Researcher: The target is a sterol carrier protein from Planococcaceae, or possibly one domain of it: MSGVAINNLIEKIDQDGSGLRGYKNTIQFEFTDVGETYNVQFLEDKAVVVDEVERAACVVQITSENFEKLVAGELNPQTAFFFGKIKAKGDLSQLLKLSSILDYYQK

The starting design is an 84-residue minibinder: MSFAEKIREFVRRNLRKALRRARSPREGAELVEQVVDDLFPFFAELLEEEEEEISEEELEERNRELMKGLEELKEVYERLMRLA

Predicted starting complex, target first:
């Protein structure tokens, strides 16, 4: 389930929010293989999933399998975007912030 | 220099360096990946120079210039991987 990987990441952030380095923004993940959407709101030292947002800073379209690779450190967001493993819109520089966050919490 | 010119110059300069330093098509492809990795922080830095919020239309224009740079890098990458 795609939500398990999202929830695991949020749980790690809740345990130690310092990996966000004060990041405050919302990234929407659209899981194209299962038709699920998660709005992950980063709140400087914690993160939550919210049901609705007016506008996410970045929208990432990805499969559950590729998201698992992202959180495992086997794929980074900007490289995934370059090779077409994800599609993204909005502020594409946020892929770099996502990469930084995922690097901190990968294990 | 315009945003578009800065992106194009970054890509051209770093791609040229990668192709000159590569000792094999596989190494060339790896160096192009490194240029991709460096392009995103450069793009972020250019966006931050604006200090003020940019319009959605302006952000889309900036994204288009980033995409043009990435497409050029992708074409070279694919060519190198076919040779590797």
């Amino acid at each position: 389930m795609s939500g398990v990987a999202i929830n695991n990441l949020i749980e790690k952030i809740d345990q130690d929010g310092s990996g966000l380095r004060g990041y405050k923004n919302t990234i929407q993940f659209e899981f194209t293989d299962v038709g699920e959407t998660y709005n992950v709101q980063f709140l400087e030292d914690k993160a939550v999933v919210v049901d609705e947002v007016e506008r996410a800073a970045c929208v990432v379209q990805i499969t559950s399998e590729n998201f698992e690779k992202l959180v495992a450190g086997e794929l980074n967001p900007q490289t995934a975007f370059f090779f077409g493993k994800i599609k993204a819109k909005g502020d594409l520089s946020q892929l770099l912030k996502l990469s930084s966050i995922l690097d901190y919490y990968q294990k | 220099m315009s945003f578009a010119e800065k992106i194009r110059e970054f890509v051209r300069r770093n791609l040229r360096k990668a192709l000159r330093r590569a000792r094999s098509p596989r190494e060339g492809a790896e160096l192009v990946e490194q240029v991709v990795d460096d392009l995103f922080p450069f793009f972020a830095e250019l966006l931050e120079e604006e200090e003020e919020e940019i319009s959605e239309e302006e952000l889309e224009e900036r994204n288009r210039e980033l995409m043009k740079g990435l497409e050029e890098l992708k074409e070279v990458y694919e060519r190198l991987m076919r040779l590797a």

Where do they meet?

Modeller: Mainly on two helical stretches of the target, one bearing Gln78, Phe81, Phe82 and Phe83, the other Leu92, Ser93, Leu95 and Leu96. The target's Gly90 and Asp91 lie in a loop between them. The binder covers this largely hydrophobic surface with its second and third helices. All structures and binding effects here are computed estimates, not measurements.

Researcher: Each step makes substitutions in the template, the best binder so far. How does phenylalanine 40 to tyrosine affect the favourability of binding?

Modeller: Predicted favourability drops sharply. The binder's Phe40, on the second helix, rests against the target's Gln78, Phe81 and Leu95, whereas the tyrosine variant finds no reliable binding position. The added hydroxyl may be hard to accommodate in a snug, mostly nonpolar space. The template stays.

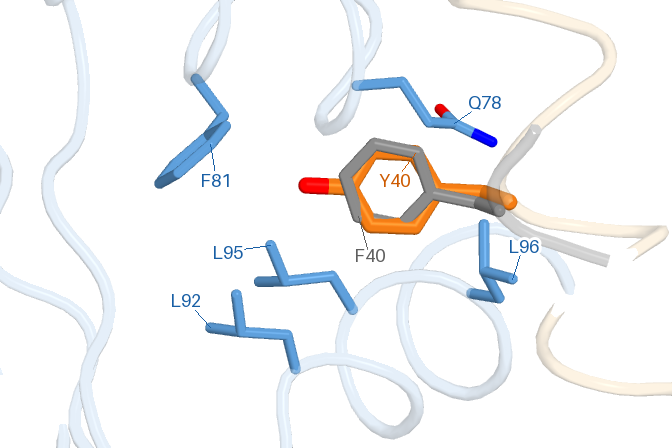
Phenylalanine 40 to tyrosine, with the old side chain gray, the new one orange, and the target's Gln78, Phe81, Leu92, Leu95 and Leu96 blue. Dashes in these pictures mark polar contacts in a single prediction; the text follows the consensus of the predictions, so the two can differ.

Researcher: Does glutamate 33 to isoleucine strengthen binding?

Modeller: Yes, it is predicted to. On the second helix, Glu33 touches only the target's Phe83, while Ile33 reaches Phe82 as well. A branched hydrocarbon probably suits those rings better than a carboxylate, which prefers water. This becomes the template.

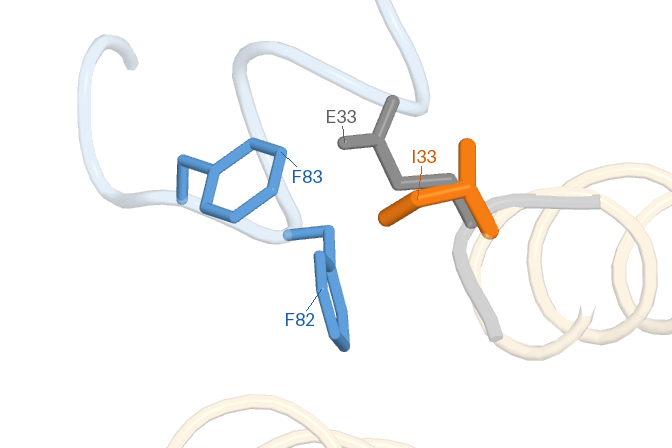
Glutamate 33 to isoleucine beside the target's Phe82 and Phe83.

Researcher: True or false: glutamate 56 to tryptophan with asparagine 63 to methionine strengthens binding.

Modeller: False; modelled binding is far weaker, with no dependable arrangement of the complex. Both positions are on the third helix. Glu56 has no lasting target contact in this template, but Asn63 hydrogen-bonds to the backbone of the target's Gly90 and touches Leu92. Methionine cannot replace that bond, though the bulky tryptophan could also be responsible. Neither is kept.

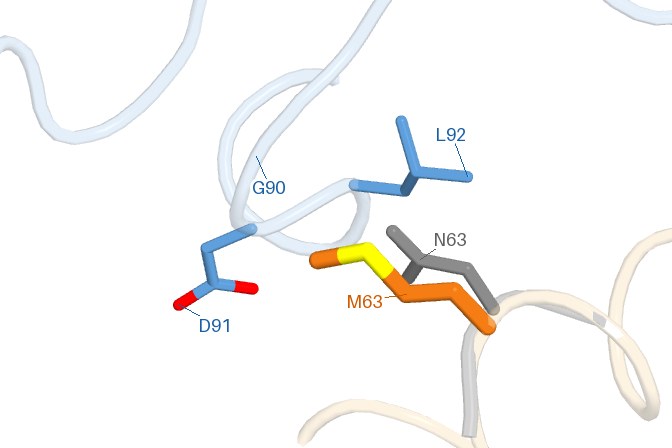
Asparagine 63 to methionine, laid onto the earlier design's pose, near the target's Gly90, Asp91 and Leu92.

Researcher: Assess whether serine 55 to glycine damages binding.

Modeller: It doesn't; predicted binding is stable. This binder position is in a loop, and neither residue steadily touches the target. With no clear gain, serine stays.

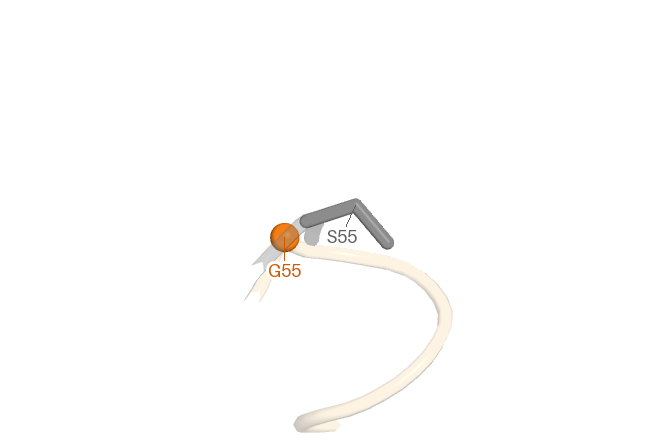
Serine 55 to glycine, with no target residue close enough to draw.

Researcher: Should I expect phenylalanine 43 to tyrosine, asparagine 63 to aspartate and leucine 73 to methionine, together, to leave binding intact or change it?

Modeller: Expect a change for the worse. On the second helix, Tyr43 keeps phenylalanine's contact with the target's Ser93 but loses Leu92. Asp63 still touches Leu92 but loses the bond to the target's Gly90, plausibly because it lacks asparagine's hydrogen-donating amide. Met73, on the third helix, stays against the target's Phe82, while the binder's Ile33 slips off it. The blame can't be divided, and all three are dropped.

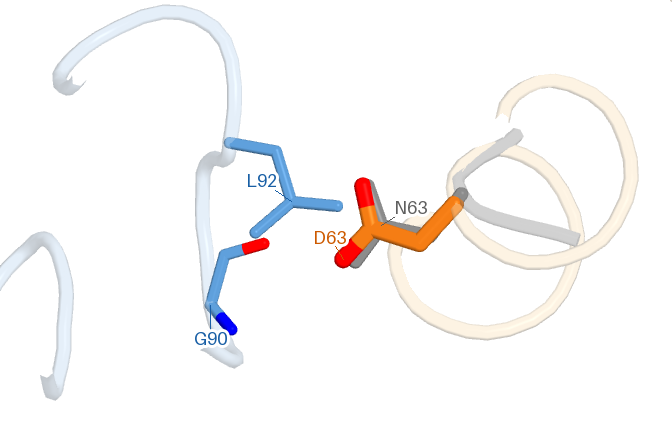
Asparagine 63 to aspartate near the target's Gly90 and Leu92.

Researcher: What do leucine 73 to isoleucine and lysine 74 to methionine do to the favourability of binding?

Modeller: It goes up in the prediction. Ile73 meets the target's Phe82 as leucine does. Next door, Met74 covers both Phe82 and Phe83, where lysine reaches only Phe82, although the binder's Ile33 gives up its contact with that ring. Nonpolar packing may fit better overall, but neither substitution can claim the gain alone. Both enter the template.

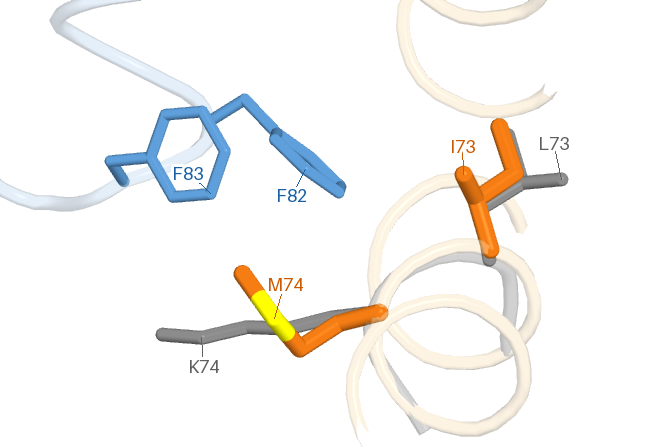
Leucine 73 to isoleucine and lysine 74 to methionine against the target's Phe82 and Phe83.

Researcher: Does phenylalanine 40 to leucine strengthen binding?

Modeller: No, computed binding gets much weaker. Leu40 retains the target's Gln78 and Leu95 and picks up Leu96, but loses Phe81. Taken with the tyrosine result, this suggests the position needs phenylalanine's particular shape, a flat ring without a polar tip. Phe40 remains.

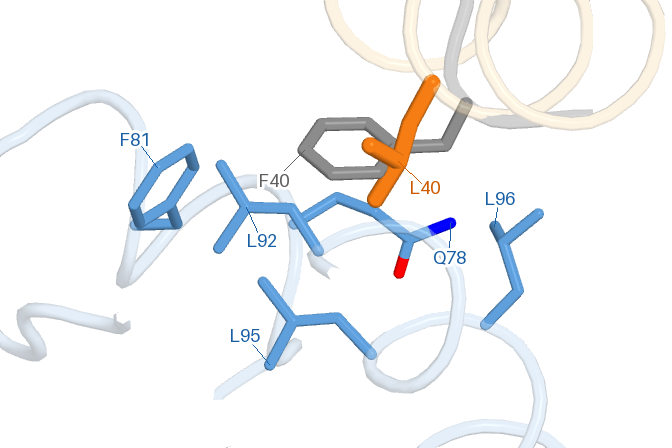
Phenylalanine 40 to leucine among the target's Gln78, Phe81, Leu92, Leu95 and Leu96.

Researcher: True or false: leucine 66 to isoleucine strengthens binding.

Modeller: False; predicted binding falls a long way. From the third helix, Leu66 leans on the target's Leu92, and Ile66 has no steady target contact. The two are equally large, but isoleucine branches closer to the backbone and probably cannot reach across the same way. Leucine stays.

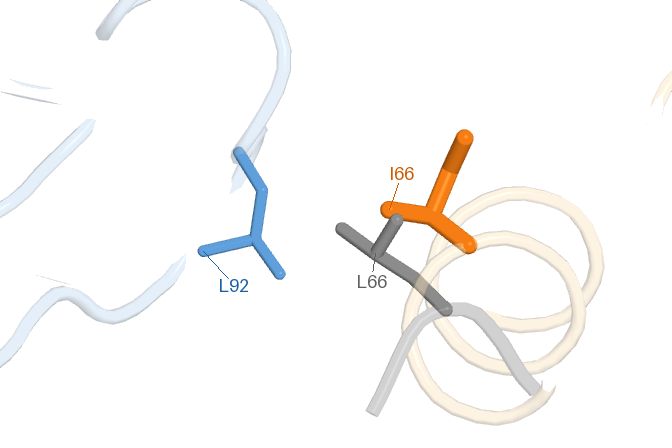
Leucine 66 to isoleucine beside the target's Leu92.

Researcher: Assess whether isoleucine 33 to methionine, phenylalanine 40 to isoleucine and asparagine 63 to histidine damage binding.

Modeller: They do; modelled binding suffers badly, and the binder has no convincing placement. The set disturbs Ile33 on the target's Phe83, Phe40 on its Gln78, Phe81 and Leu95, and Asn63 on its Gly90 and Leu92. Losing Phe40 is a likely cause given the earlier steps, but it isn't isolated here. The template is unchanged.

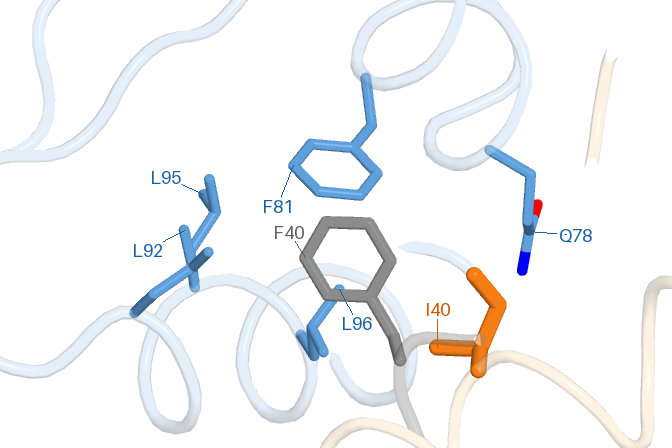
Phenylalanine 40 to isoleucine, with the target's Gln78, Phe81, Leu92, Leu95 and Leu96.

Researcher: Should I expect proline 41 to lysine to preserve binding or change it?

Modeller: Expect a change for the better. Both residues touch the target's Leu96, which lysine can do with its hydrocarbon stem. The binder's Asp37 also gains a hydrogen bond to the target's Gln78. Proline lacks the backbone hydrogen that helices use, so replacing it may let the second helix sit better. Lys41 joins the template.

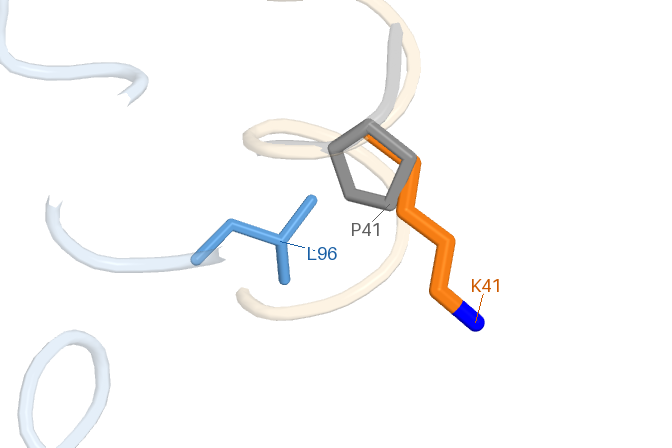
Proline 41 to lysine next to the target's Leu96.

Researcher: How does favourability respond to leucine 59 to asparagine plus methionine 74 to tyrosine?

Modeller: It is predicted to go down. Leu59, on the third helix, lies against the target's Gly90 and Asp91, and Asn59 trades that packing for a hydrogen bond to the Gly90 backbone. Tyr74 meets the target's Phe82 and Phe83, as methionine does. The new bond may not repay the lost packing, or the ring may fit less well. Neither carries forward.

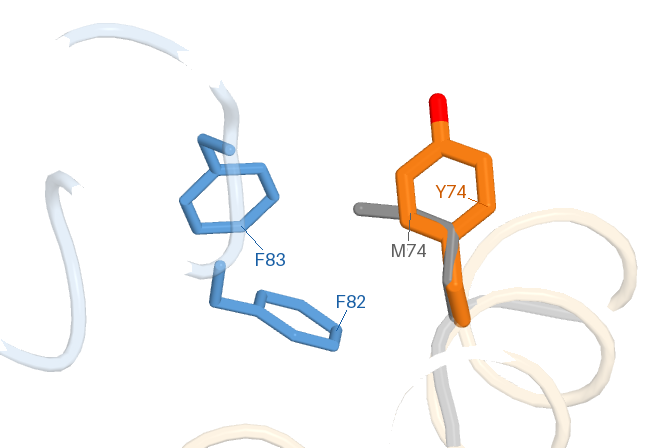
Methionine 74 to tyrosine against the target's Phe82 and Phe83.

Researcher: Does serine 55 to glycine strengthen binding in the current template?

Modeller: No, predicted binding again stays about the same. The binder's loop position still makes no lasting target contact with either residue, and serine is retained.

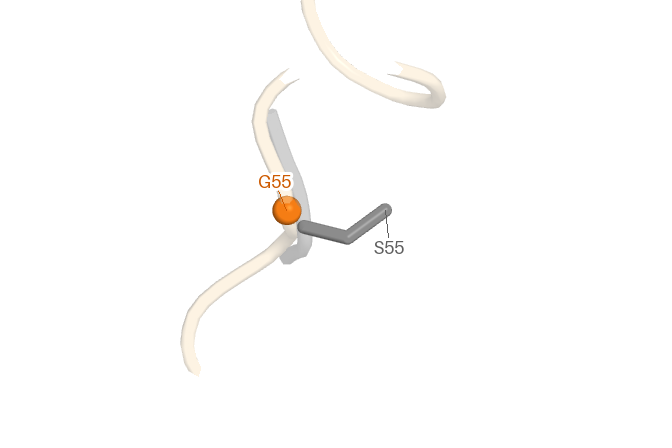
Serine 55 to glycine, with no target residue within drawing range.

Researcher: True or false: leucine 70 to methionine strengthens binding.

Modeller: False; computed binding is essentially unchanged. Both side chains extend from the third helix onto the target's Phe81 and Phe82, so either seems to supply enough hydrophobic bulk. The template keeps leucine.

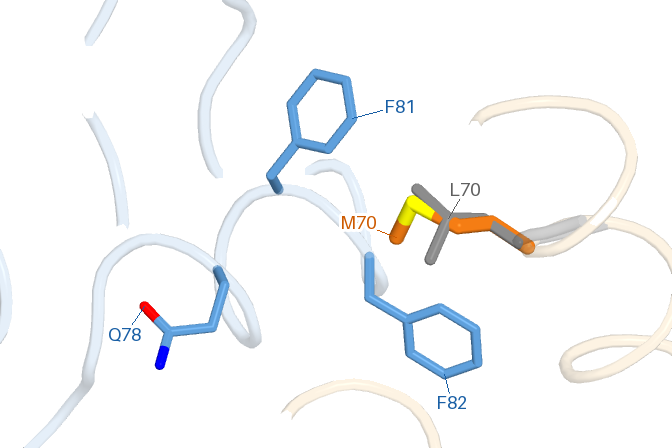
Leucine 70 to methionine near the target's Gln78, Phe81 and Phe82.

Researcher: Assess whether tyrosine 77 to leucine damages binding.

Modeller: It doesn't; modelled binding holds steady. Tyr77, late in the third helix, now touches only the target's Phe83, and Leu77 touches Phe82 too. An aromatic ring seems optional here, but the added contact brings no clear benefit, so tyrosine stays.

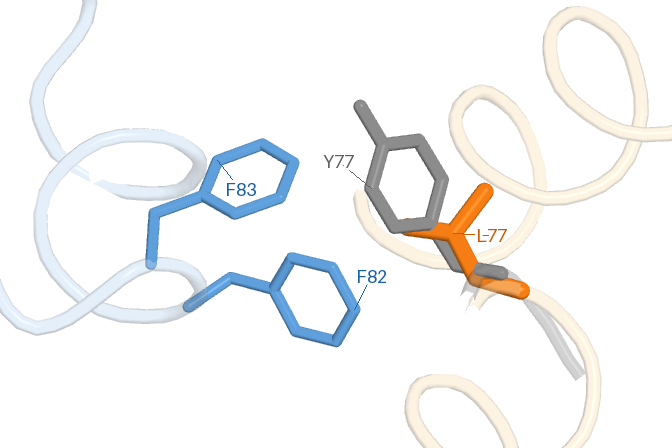
Tyrosine 77 to leucine beside the target's Phe82 and Phe83.

Researcher: What should I expect from valine 36 to glycine, methionine 74 to lysine and tyrosine 77 to lysine together?

Modeller: Expect much weaker binding. Val36, on the second helix, presses against the target's Phe82, which glycine only grazes. Lys74 keeps the target's Phe82 but loses Phe83, Lys77 still meets Phe83, and the binder's Lys41 leaves the target's Leu96. Stripping nonpolar cover from these rings while adding charge is a plausible cause, and glycine may loosen the helix too. None is adopted.

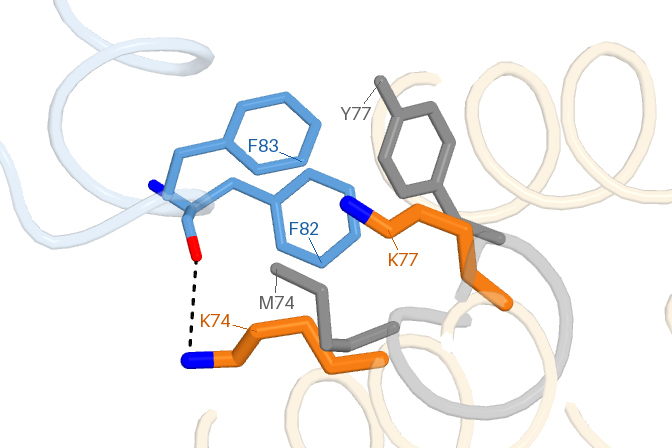
Methionine 74 to lysine and tyrosine 77 to lysine by the target's Phe82 and Phe83.

Researcher: How does methionine 74 to lysine alone affect favourability?

Modeller: It is about the same in the prediction, although Lys74 again touches the target's Phe82 without Phe83. The previous loss therefore probably needs Gly36, Lys77 or both. The earlier gain with Met74 may also owe something to Ile73, though the template has changed since. Methionine stays.

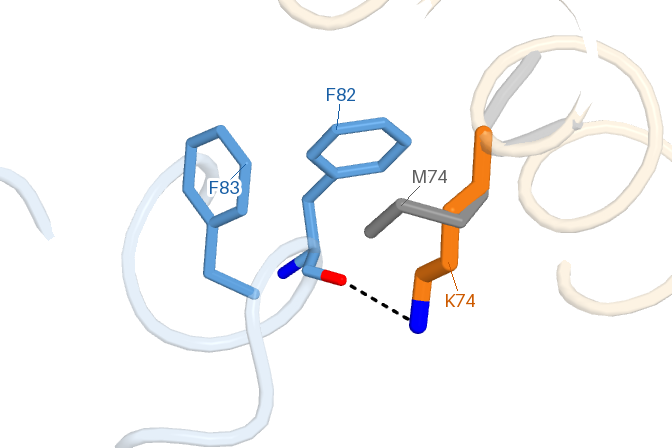
Methionine 74 to lysine, with the target's Phe82 and Phe83.

Researcher: Does methionine 67 to proline strengthen binding?

Modeller: No, predicted binding gets far weaker. Met67 sits against the target's Phe81, while Pro67 has no steady target contact. The binder's Phe43 also loses the target's Leu92, and its Leu59 loses the target's Gly90. Such widespread losses suggest that proline distorts the third helix. It is not kept.

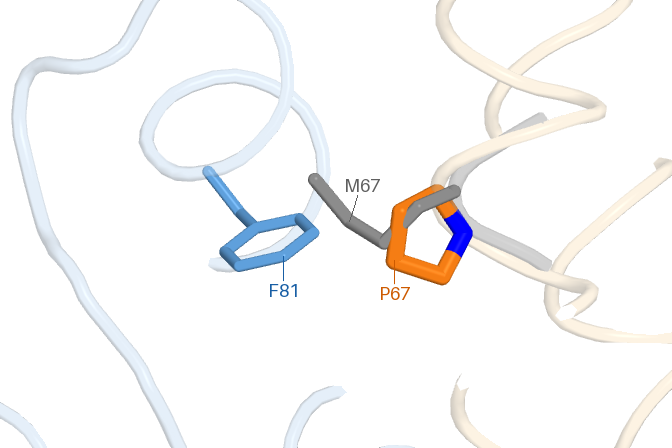
Methionine 67 to proline beside the target's Phe81.

Researcher: True or false: aspartate 37 to leucine, phenylalanine 42 to valine and lysine 68 to glutamate together strengthen binding.

Modeller: True, predicted binding improves. On the second helix, Leu37 exchanges aspartate's hydrogen bond to the target's Gln78 for packing against Gln78 and Thr79, and the binder's Ile33 regains the target's Phe82. Positions 42 and 68, on the second and third helices, make no steady target contact before or after. Broader packing by leucine is a reasonable explanation, but the other two could act indirectly. All three enter the template.

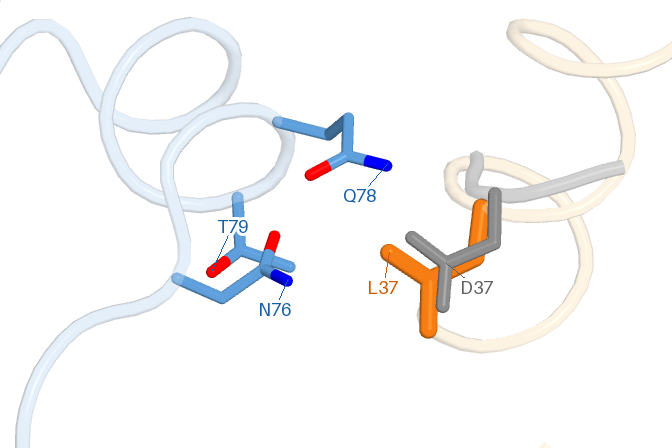
Aspartate 37 to leucine near the target's Asn76, Gln78 and Thr79.

Researcher: Which design is best overall?

Modeller: That latest template: MSFAEKIREFVRRNLRKALRRARSPREGAELVIQVVLDLFKVFAELLEEEEEEISEEELEERNRELMEGLEEIMEVYERLMRLA

It carries Ile33, Leu37, Lys41, Val42, Glu68, Ile73 and Met74, and is predicted to bind far better than the starting design. Its interface is modelled with confidence and includes a salt bridge from the binder's Glu56 to the target's Arg55.

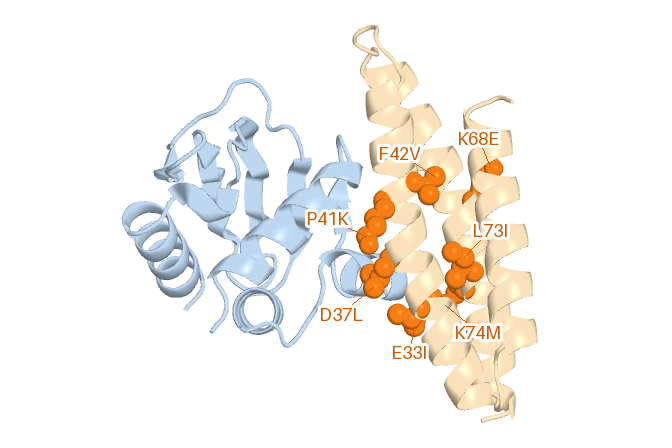
The whole final complex, with the target pale blue, the binder pale orange and side chains that differ from the start as orange spheres.

Researcher: So what does this target want from a binder?

Modeller: The predictions favour well-fitted hydrophobic side chains on two regular helices. Shape matters especially at the binder's Phe40, against the target's Gln78, Phe81 and Leu95, and at its Leu66, against the target's Leu92. Binder positions 33, 36, 67, 70, 73, 74 and 77 cover the target's three phenylalanines and generally suit nonpolar residues, with latitude at 70, 74 and 77. Lysine beats proline at 41.

On evidence from combined substitutions, they also favour leucine at binder positions 37 and 59, phenylalanine at 43, and asparagine at 63 for its bond to the target's Gly90 backbone. They argue against proline at the helical positions tried, against trading Phe40 or Leu66 even for close relatives, and against thinning the nonpolar cover on the target's Phe82 and Phe83 in several places at once.